Designing a minibinder against SarZ

SarZ is a bacterial helix-turn-helix transcriptional regulator. The site on it was mostly helical, with aromatic and aliphatic side chains bordered by positively charged ones.

Target sequence: MNRKYIEDFYKRVEEENSRKIYSLFLPMLLLTKQTYYNGESHYKENYDLLNSEVDVLAALYFNSEDHTLSPTELYSAIIFSSGGMTKVLKKLEERKLIKRISCQKDKRKVLVSLTKDGEEVVLSCVETTAKRLEDVYSILDEKERVFLKDILKKLIFSNL

Starting minibinder, 69 residues: SKKKKAKKKAKKARREAKSMSKKELQDAVLDLMDEFFANGGLFAKDEDAMELNQDIFDVILDLLDIALR

The predicted pose of the binder on its target:
């Protein structure tokens, strides 16, 4: 049933010239749903965390050797509405997955850092995500994976 | 304004999604894609357009979740 529904979706996209380009966008949406949004149930079930909360932990882990970022650096690593980030940081701090520390150079500035528990949680989330991504891409051979990676990189970097 | 209209359309679609047929969900997704790309798509230039397009993108994903269950 979902196969026919998706096939009908592509047919409708092709029927109208102004929408033909959506045939490239629709598979991006479906894959994003499968890889990113469907994964949130695992985080919620195992850690009581949402995607936005795990994204903050991952940003701290992968964008700094000491797992510490200023709020400005954190915002540029992930995109949130002004109210969303405050709530996310509050929950993560209440859960003791992050902490606030003083900047040595400017003690008025407050930095956000992973705790040891936060590091353990994000590493577990990353490992699970990597396994799920491997399952999604497992039908592609090595040549296809390289080609796809090159095309996706071309698209992303030409639009920065 | 056009941005306010697009925001209301996305909100209404999200609210009504569970009562839509599978064909109505396709219609709503295509209409929201039209709004998304009219506002600059993934690479919208101003902060208001980026925020709107994030909302539209999230609604499209919600509609697809319901349709594909």
């Amino acid at each position: 049933m979902n196969r026919k529904y998706i096939e009908d979706f592509y047919k409708r996209v092709e029927e109208e010239n102004s929408r033909k380009i959506y045939s490239l966008f629709l598979p991006m949406l479906l894959l994003t749903k499968q890889t990113y949004y469907n994964g949130e149930s695992h985080y919620k079930e195992n850690y009581d965390l949402l995607n936005s909360e795990v994204d903050v932990l991952a940003a701290l882990y992968f964008n700094s050797e000491d797992h510490t970022l200023s709020p400005t650096e954190l915002y540029s690593a992930i995109i949130f509405s002004s109210g969303g980030m405050t709530k996310v940081l509050k929950k993560l701090e209440e859960r003791k997955l992050i902490k606030r520390i003083s900047c040595q150079k400017d003690k008025r500035k407050v930095l956000v850092s992973l705790t040891k528990d936060g590091e353990e949680v994000v590493l577990s989330c990353v490992e699970t995500t990597a396994k799920r991504l491997e399952d999604v891409y497992s039908i592609l051979d090595e040549k296809e994976r390289v080609f796809l990676k090159d095309i996706l990189k071309k698209l992303i970097f030409s639009n920065l | 304004s056009k941005k306010k209209k697009a925001k209301k359309k996305a909100k209404k679609a999200r609210r009504e999604a569970k009562s839509m047929s599978k064909k109505e969900l396709q219609d709503a997704v295509l209409d929201l894609m039209d709004e998304f790309f009219a506002n600059g798509g993934l690479f919208a230039k101003d902060e208001d357009a980026m925020e709107l397009n994030q909302d539209i993108f999230d609604v499209i994903l919600d509609l697809l979740d319901i349709a594909l269950r």

All structures and binding effects here were predicted by computation, and none was measured.

In the starting design, binder helix 2 lay against target Y5, F9, Y22 and F25 and formed salt bridges with target R12 and R19. The following loop reached target M28 and N159, and helix 3 covered target L29, K33 and Y37. Each variant was made from the best design so far and compared with it.

The first variant combined K22E, E51K and L68F, and it ranked worse. Binder K22 and L68 had both rested against target Y5, while E51 had no steady partner. Reversing a charge and adding bulk near that tyrosine may have disturbed the fit, but the variant could not be placed reliably.

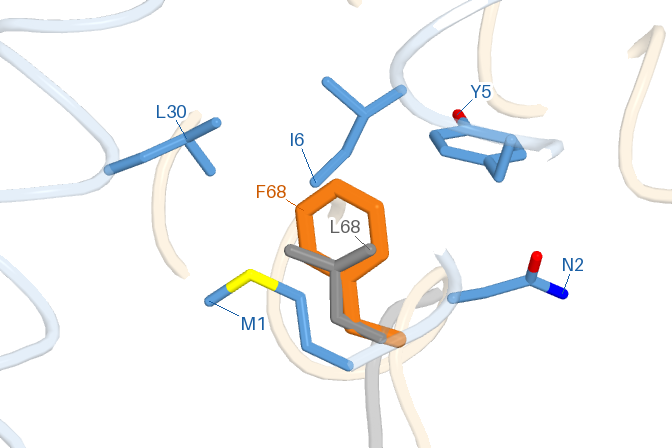
L68F beside target N2, Y5 and I6, with the old side chain gray, the new one orange and target residues blue. Here and below, any dashes link polar atoms that lie close in one sampled model; the text follows the consensus of the predictions, so the two can differ.

With D27W, D34F, F57Q and D65E, predicted affinity fell. No dependable pose emerged, but the substitutions removed the acids paired with target R12 and R19 at binder positions 27 and 34, and put a polar amide where a ring had met target F25 and L29. Any of these could have contributed.

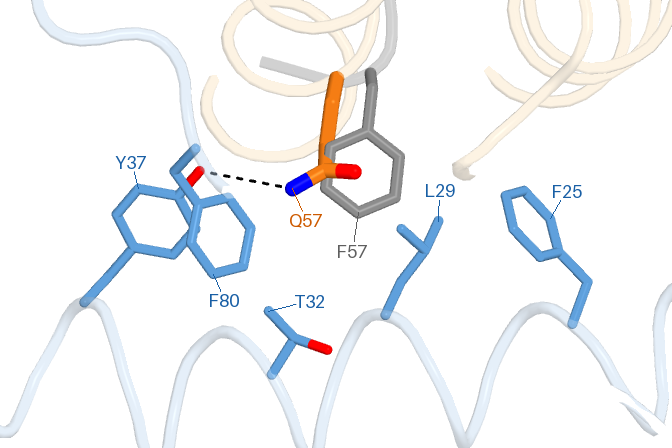
F57Q with target F25, L29, T32, Y37 and F80.

L61F alone left predicted binding essentially unchanged and was not kept. The leucine had touched target Y37, and the phenylalanine also reached target L29, T32 and K33. Meanwhile binder L64 lost its contact with target L29, which may have offset the gain.

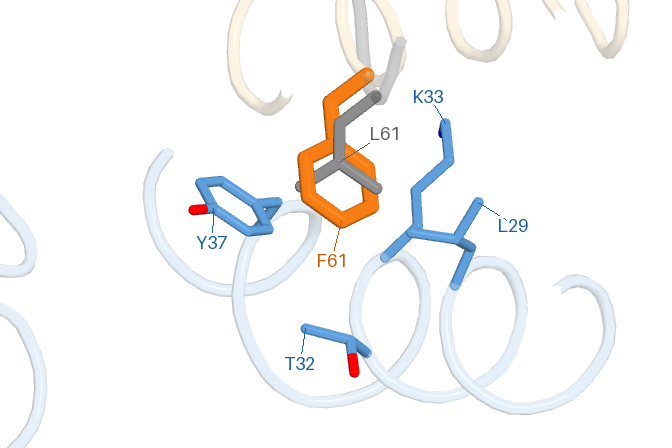
L61F among target L29, T32, K33 and Y37.

A variant carrying L25Y, D58E, I60L and L61V scored below the starting design. Of these binder positions, only 61 had made substantial contact, with target Y37. A shorter valine might not reach that ring, though without a trustworthy pose the cause stayed open.

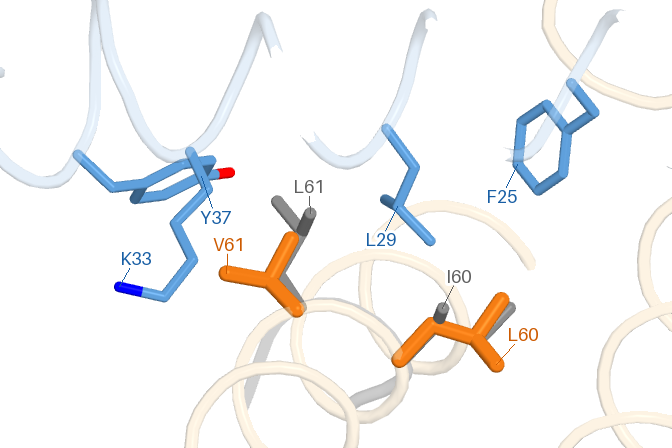
L61V and I60L near target F25, L29, K33 and Y37.

F57L ranked about level and was set aside. The phenylalanine had lain against target F25 and L29, which the leucine only grazed, so the ring appeared dispensable.

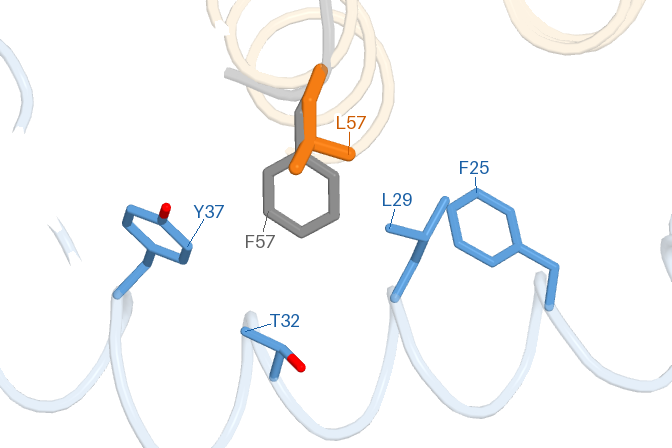
F57L beside target F25, L29, T32 and Y37.

With I60M, predicted affinity rose sharply, and this became the best design so far. Isoleucine had hardly reached target L29, whereas methionine settled against both target F25 and L29. Binder F57 also gained contact with target T32, and binder L61 with target K33. Methionine is longer, unbranched and flexible, so it probably filled hydrophobic space that isoleucine had left open.

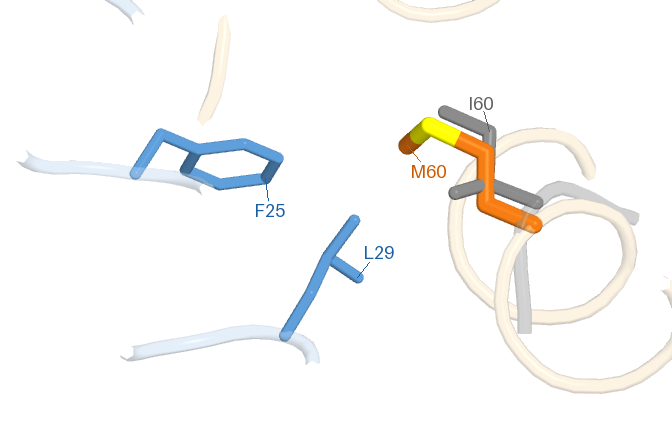
I60M next to target F25 and L29.

V29S made no appreciable difference to predicted binding and was not adopted. Serine still touched target F9, as valine had. Binder M33 gained contact with that ring but lost target L26, and binder K22 lost its backbone hydrogen bond to target Y5.

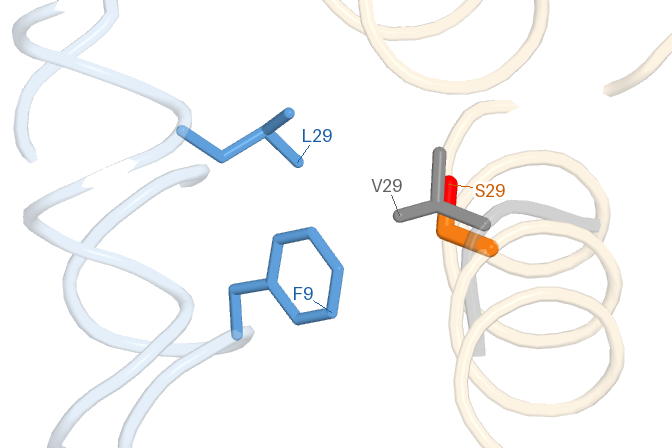
V29S with target F9 and L29.

Together, V29I, L42F, F57L and L61F scored above the best design so far, and all were carried forward. Binder I29 stayed on target F9, and F42 added target M28 to the contact with target F25. Binder L57 largely withdrew from the surface, while F61 took up target T32. Since F57L and L61F had each been neutral in the starting design, the gain may have come from the other substitutions or from the combination.

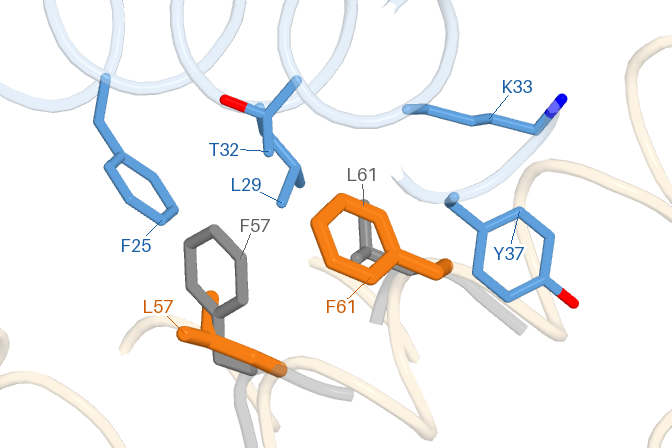
L61F and F57L with target F25, L29, T32, K33 and Y37.

K8R scored about the same and was left out. In binder helix 1, neither lysine nor arginine at this position made lasting contact with the target.

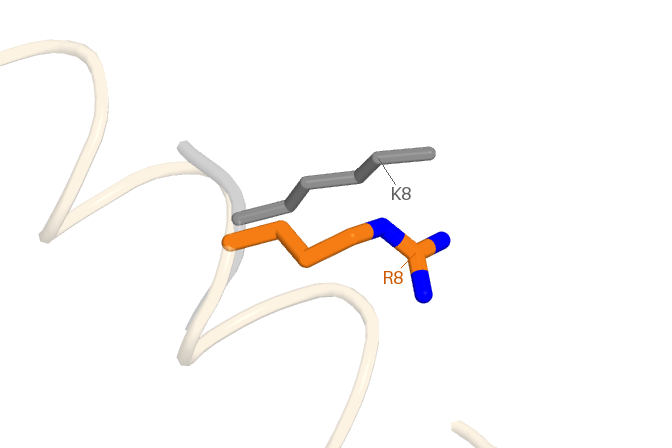
K8R, with no target residue near enough to draw.

Predicted binding was reduced by D65V. The aspartate had formed a salt bridge with target K33 and touched target Y37. Valine still met the lysine but could not pair with its charge, a likely reason for the decline. The hydrogen bond from binder D62 to target Y37 also disappeared.

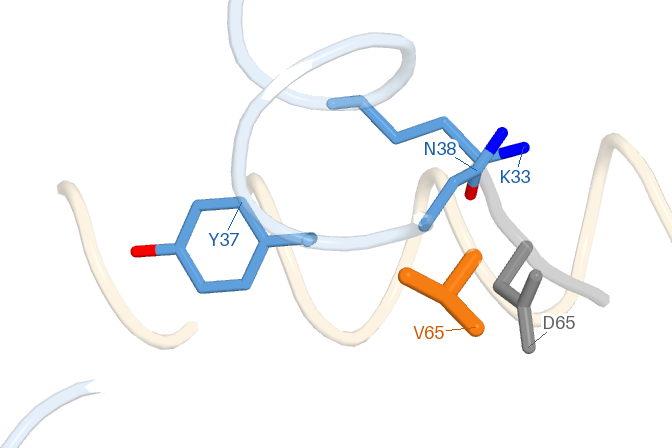
D65V beside target K33, Y37 and N38.

The combination of L25D, F36Y, F43Q and E51R ranked far worse. Binder F36 had leaned on target F25 and binder F43 on target N159, while the other positions were peripheral. Making those hydrophobic side chains more polar may have been costly, but the modelled complex was too uncertain to tell.

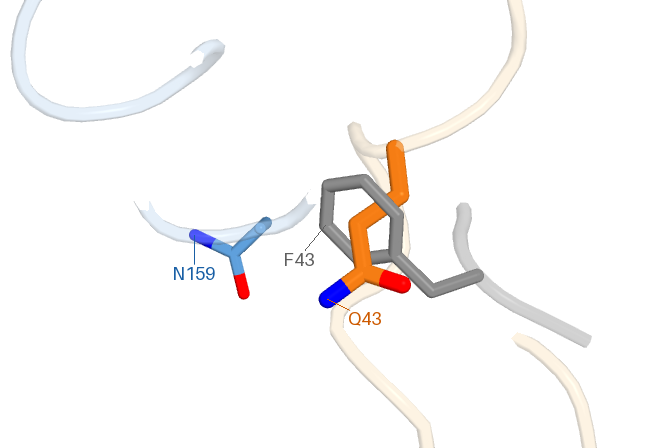
F43Q near target N159, with the variant laid onto the earlier design's pose.

F42M, M50Q and N53T improved predicted binding and were all kept. Binder M42 retained target M28 but gave up target F25, Q50 lost the methionine's contact with target S81, and position 53 had no steady contact before or after. These contacts did not explain the gain, and no substitution could be credited individually.

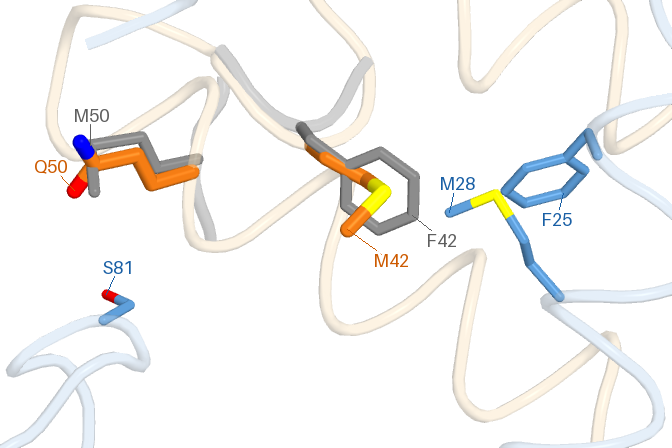
F42M and M50Q with target F25, M28 and S81.

After I29T, E51K and F61L, predicted affinity fell steeply. Binder T29 still touched target F9, but K51 lost a faint contact with target S81, and L61 no longer reached target T32. Backbone hydrogen bonds from binder K22 to target Y5 and from binder L68 to target N2 also vanished. Serine at 29 and leucine at 61 had been tolerated earlier, so the charge reversal or the combination may have mattered.

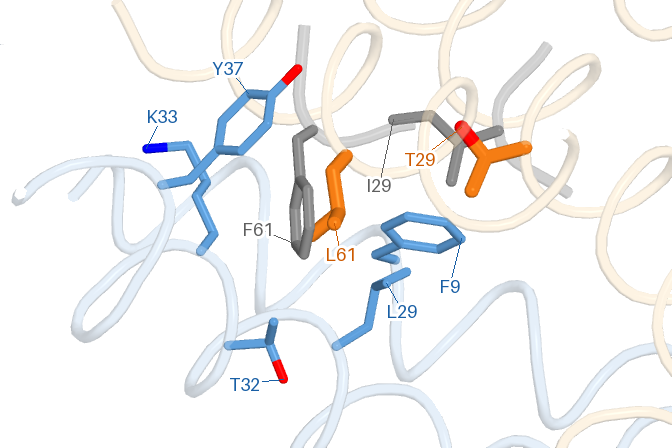
F61L and I29T with target F9, L29, T32, K33 and Y37.

L64M was expected to hurt binding. Methionine touched target L29, L30 and K33 just as leucine had, so the contacts offered no clear reason. Perhaps leucine already fitted, and a more flexible chain only added an ordering cost.

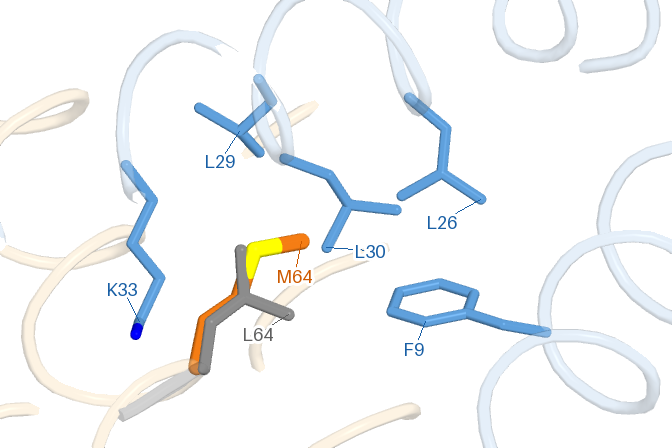
L64M among target F9, L26, L29, L30 and K33.

The variant with Q26T, M33Y and E47L scored far below the best design so far and had no reliable placement. Binder Q26 had hydrogen bonded to the backbone of target Y5, and binder M33 had nestled against target Y22 and F25. Threonine may have been too short or tyrosine too bulky, though neither was tested alone.

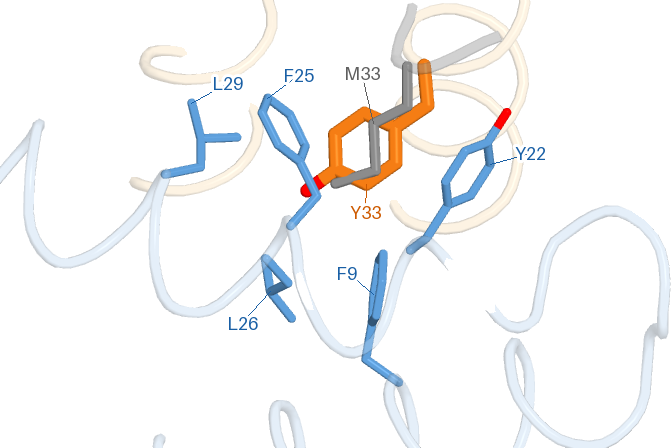
M33Y with target F9, Y22, F25, L26 and L29.

F43S ranked worse. The phenylalanine in the binder's loop had rested on target N159, which serine scarcely reached. Binder D62 and D65 also lost their contacts with target Y37, suggesting that the large ring helped seat the binder beyond the loop itself.

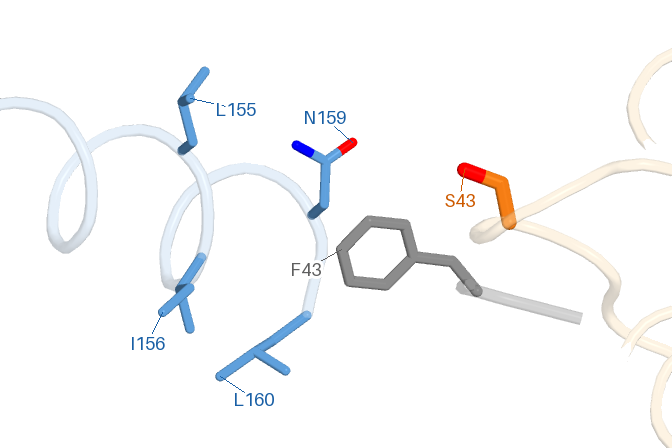
F43S near target L155, I156, N159 and L160.

Predicted affinity dropped with L25N, F36Y, F37Y and F61L. Binder N25 gained a hydrogen bond to target Y5, but binder K22 lost its own. The new tyrosines kept the old contacts around target Y22 and F25, and binder L61 lost target T32. Burying hydroxyls without partners is costly and could have contributed, although the effects were not separated.

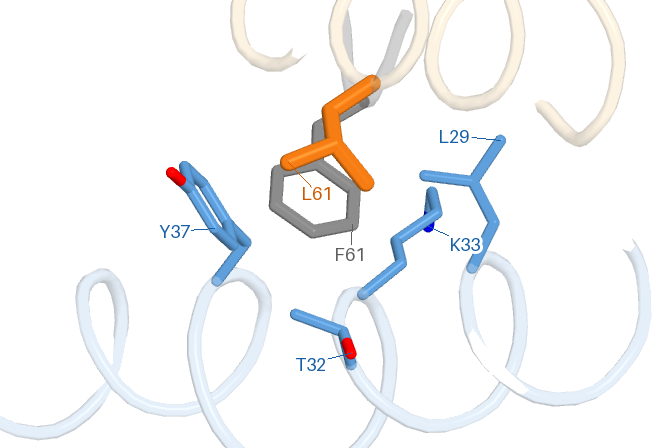
F61L beside target L29, T32, K33 and Y37.

K22Y, Q26Y, D27Q and D65Y greatly reduced predicted binding. The original residues had supplied hydrogen bonds to target Y5 and salt bridges to target R12 and K33. The new contacts could not be modelled with confidence, but lost charge pairing and added bulk were both plausible causes.

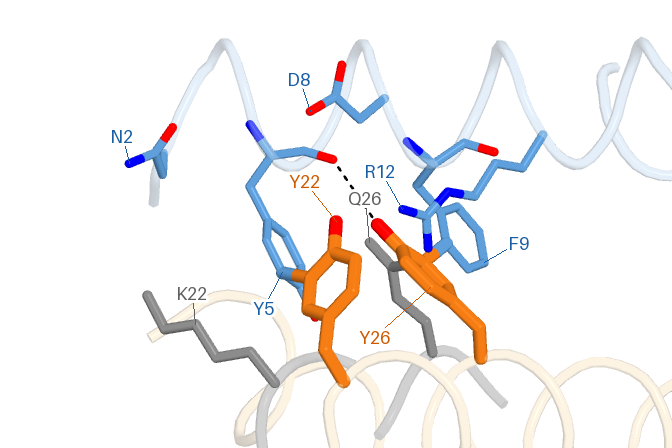
Q26Y and K22Y with target N2, Y5, D8, F9 and R12.

The best design overall was the variant that added F42M, M50Q and N53T. It ranked far better than the start, had a confidently predicted interface, and differed from the start by V29I, L42M, M50Q, N53T, F57L, I60M and L61F.

Final sequence: SKKKKAKKKAKKARREAKSMSKKELQDAILDLMDEFFANGGMFAKDEDAQELTQDILDVMFDLLDIALR

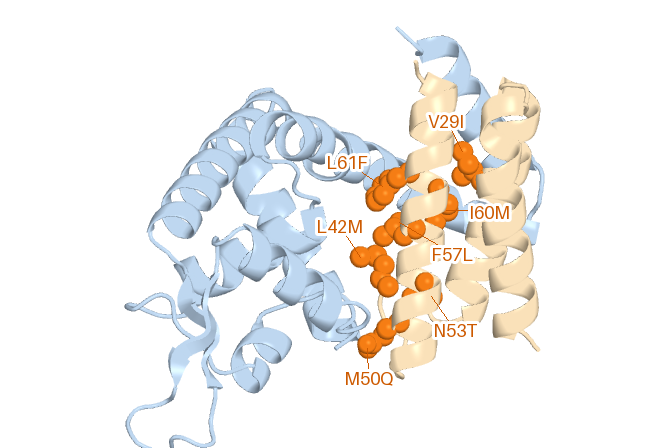
The final complex, with the target pale blue, the binder pale orange and side chains that differ from the start as orange spheres.

The predictions favored hydrophobic coverage of target Y22, F25 and L29. The clearest preference was for methionine over isoleucine at binder position 60, alongside M33, F36 and F37. Methionine was no general remedy, since leucine did better at 64. Binder position 43 favored a large ring over serine, while 29, 57 and 61 each tolerated a change of size on its own.

Around that core, the predictions favored acids facing the target's basic residues: binder D27 at target R12, binder D31 and D34 at target R19, and binder D65 at target K33, the only one of these tested alone. Binder K22, Q26 and L68 covered the region around target Y5. The changes to avoid, by these predictions, were removing the acid at 65, shrinking 43 and, on the weaker evidence of combined substitutions, crowding target Y5 with aromatics or adding polar groups to the hydrophobic core.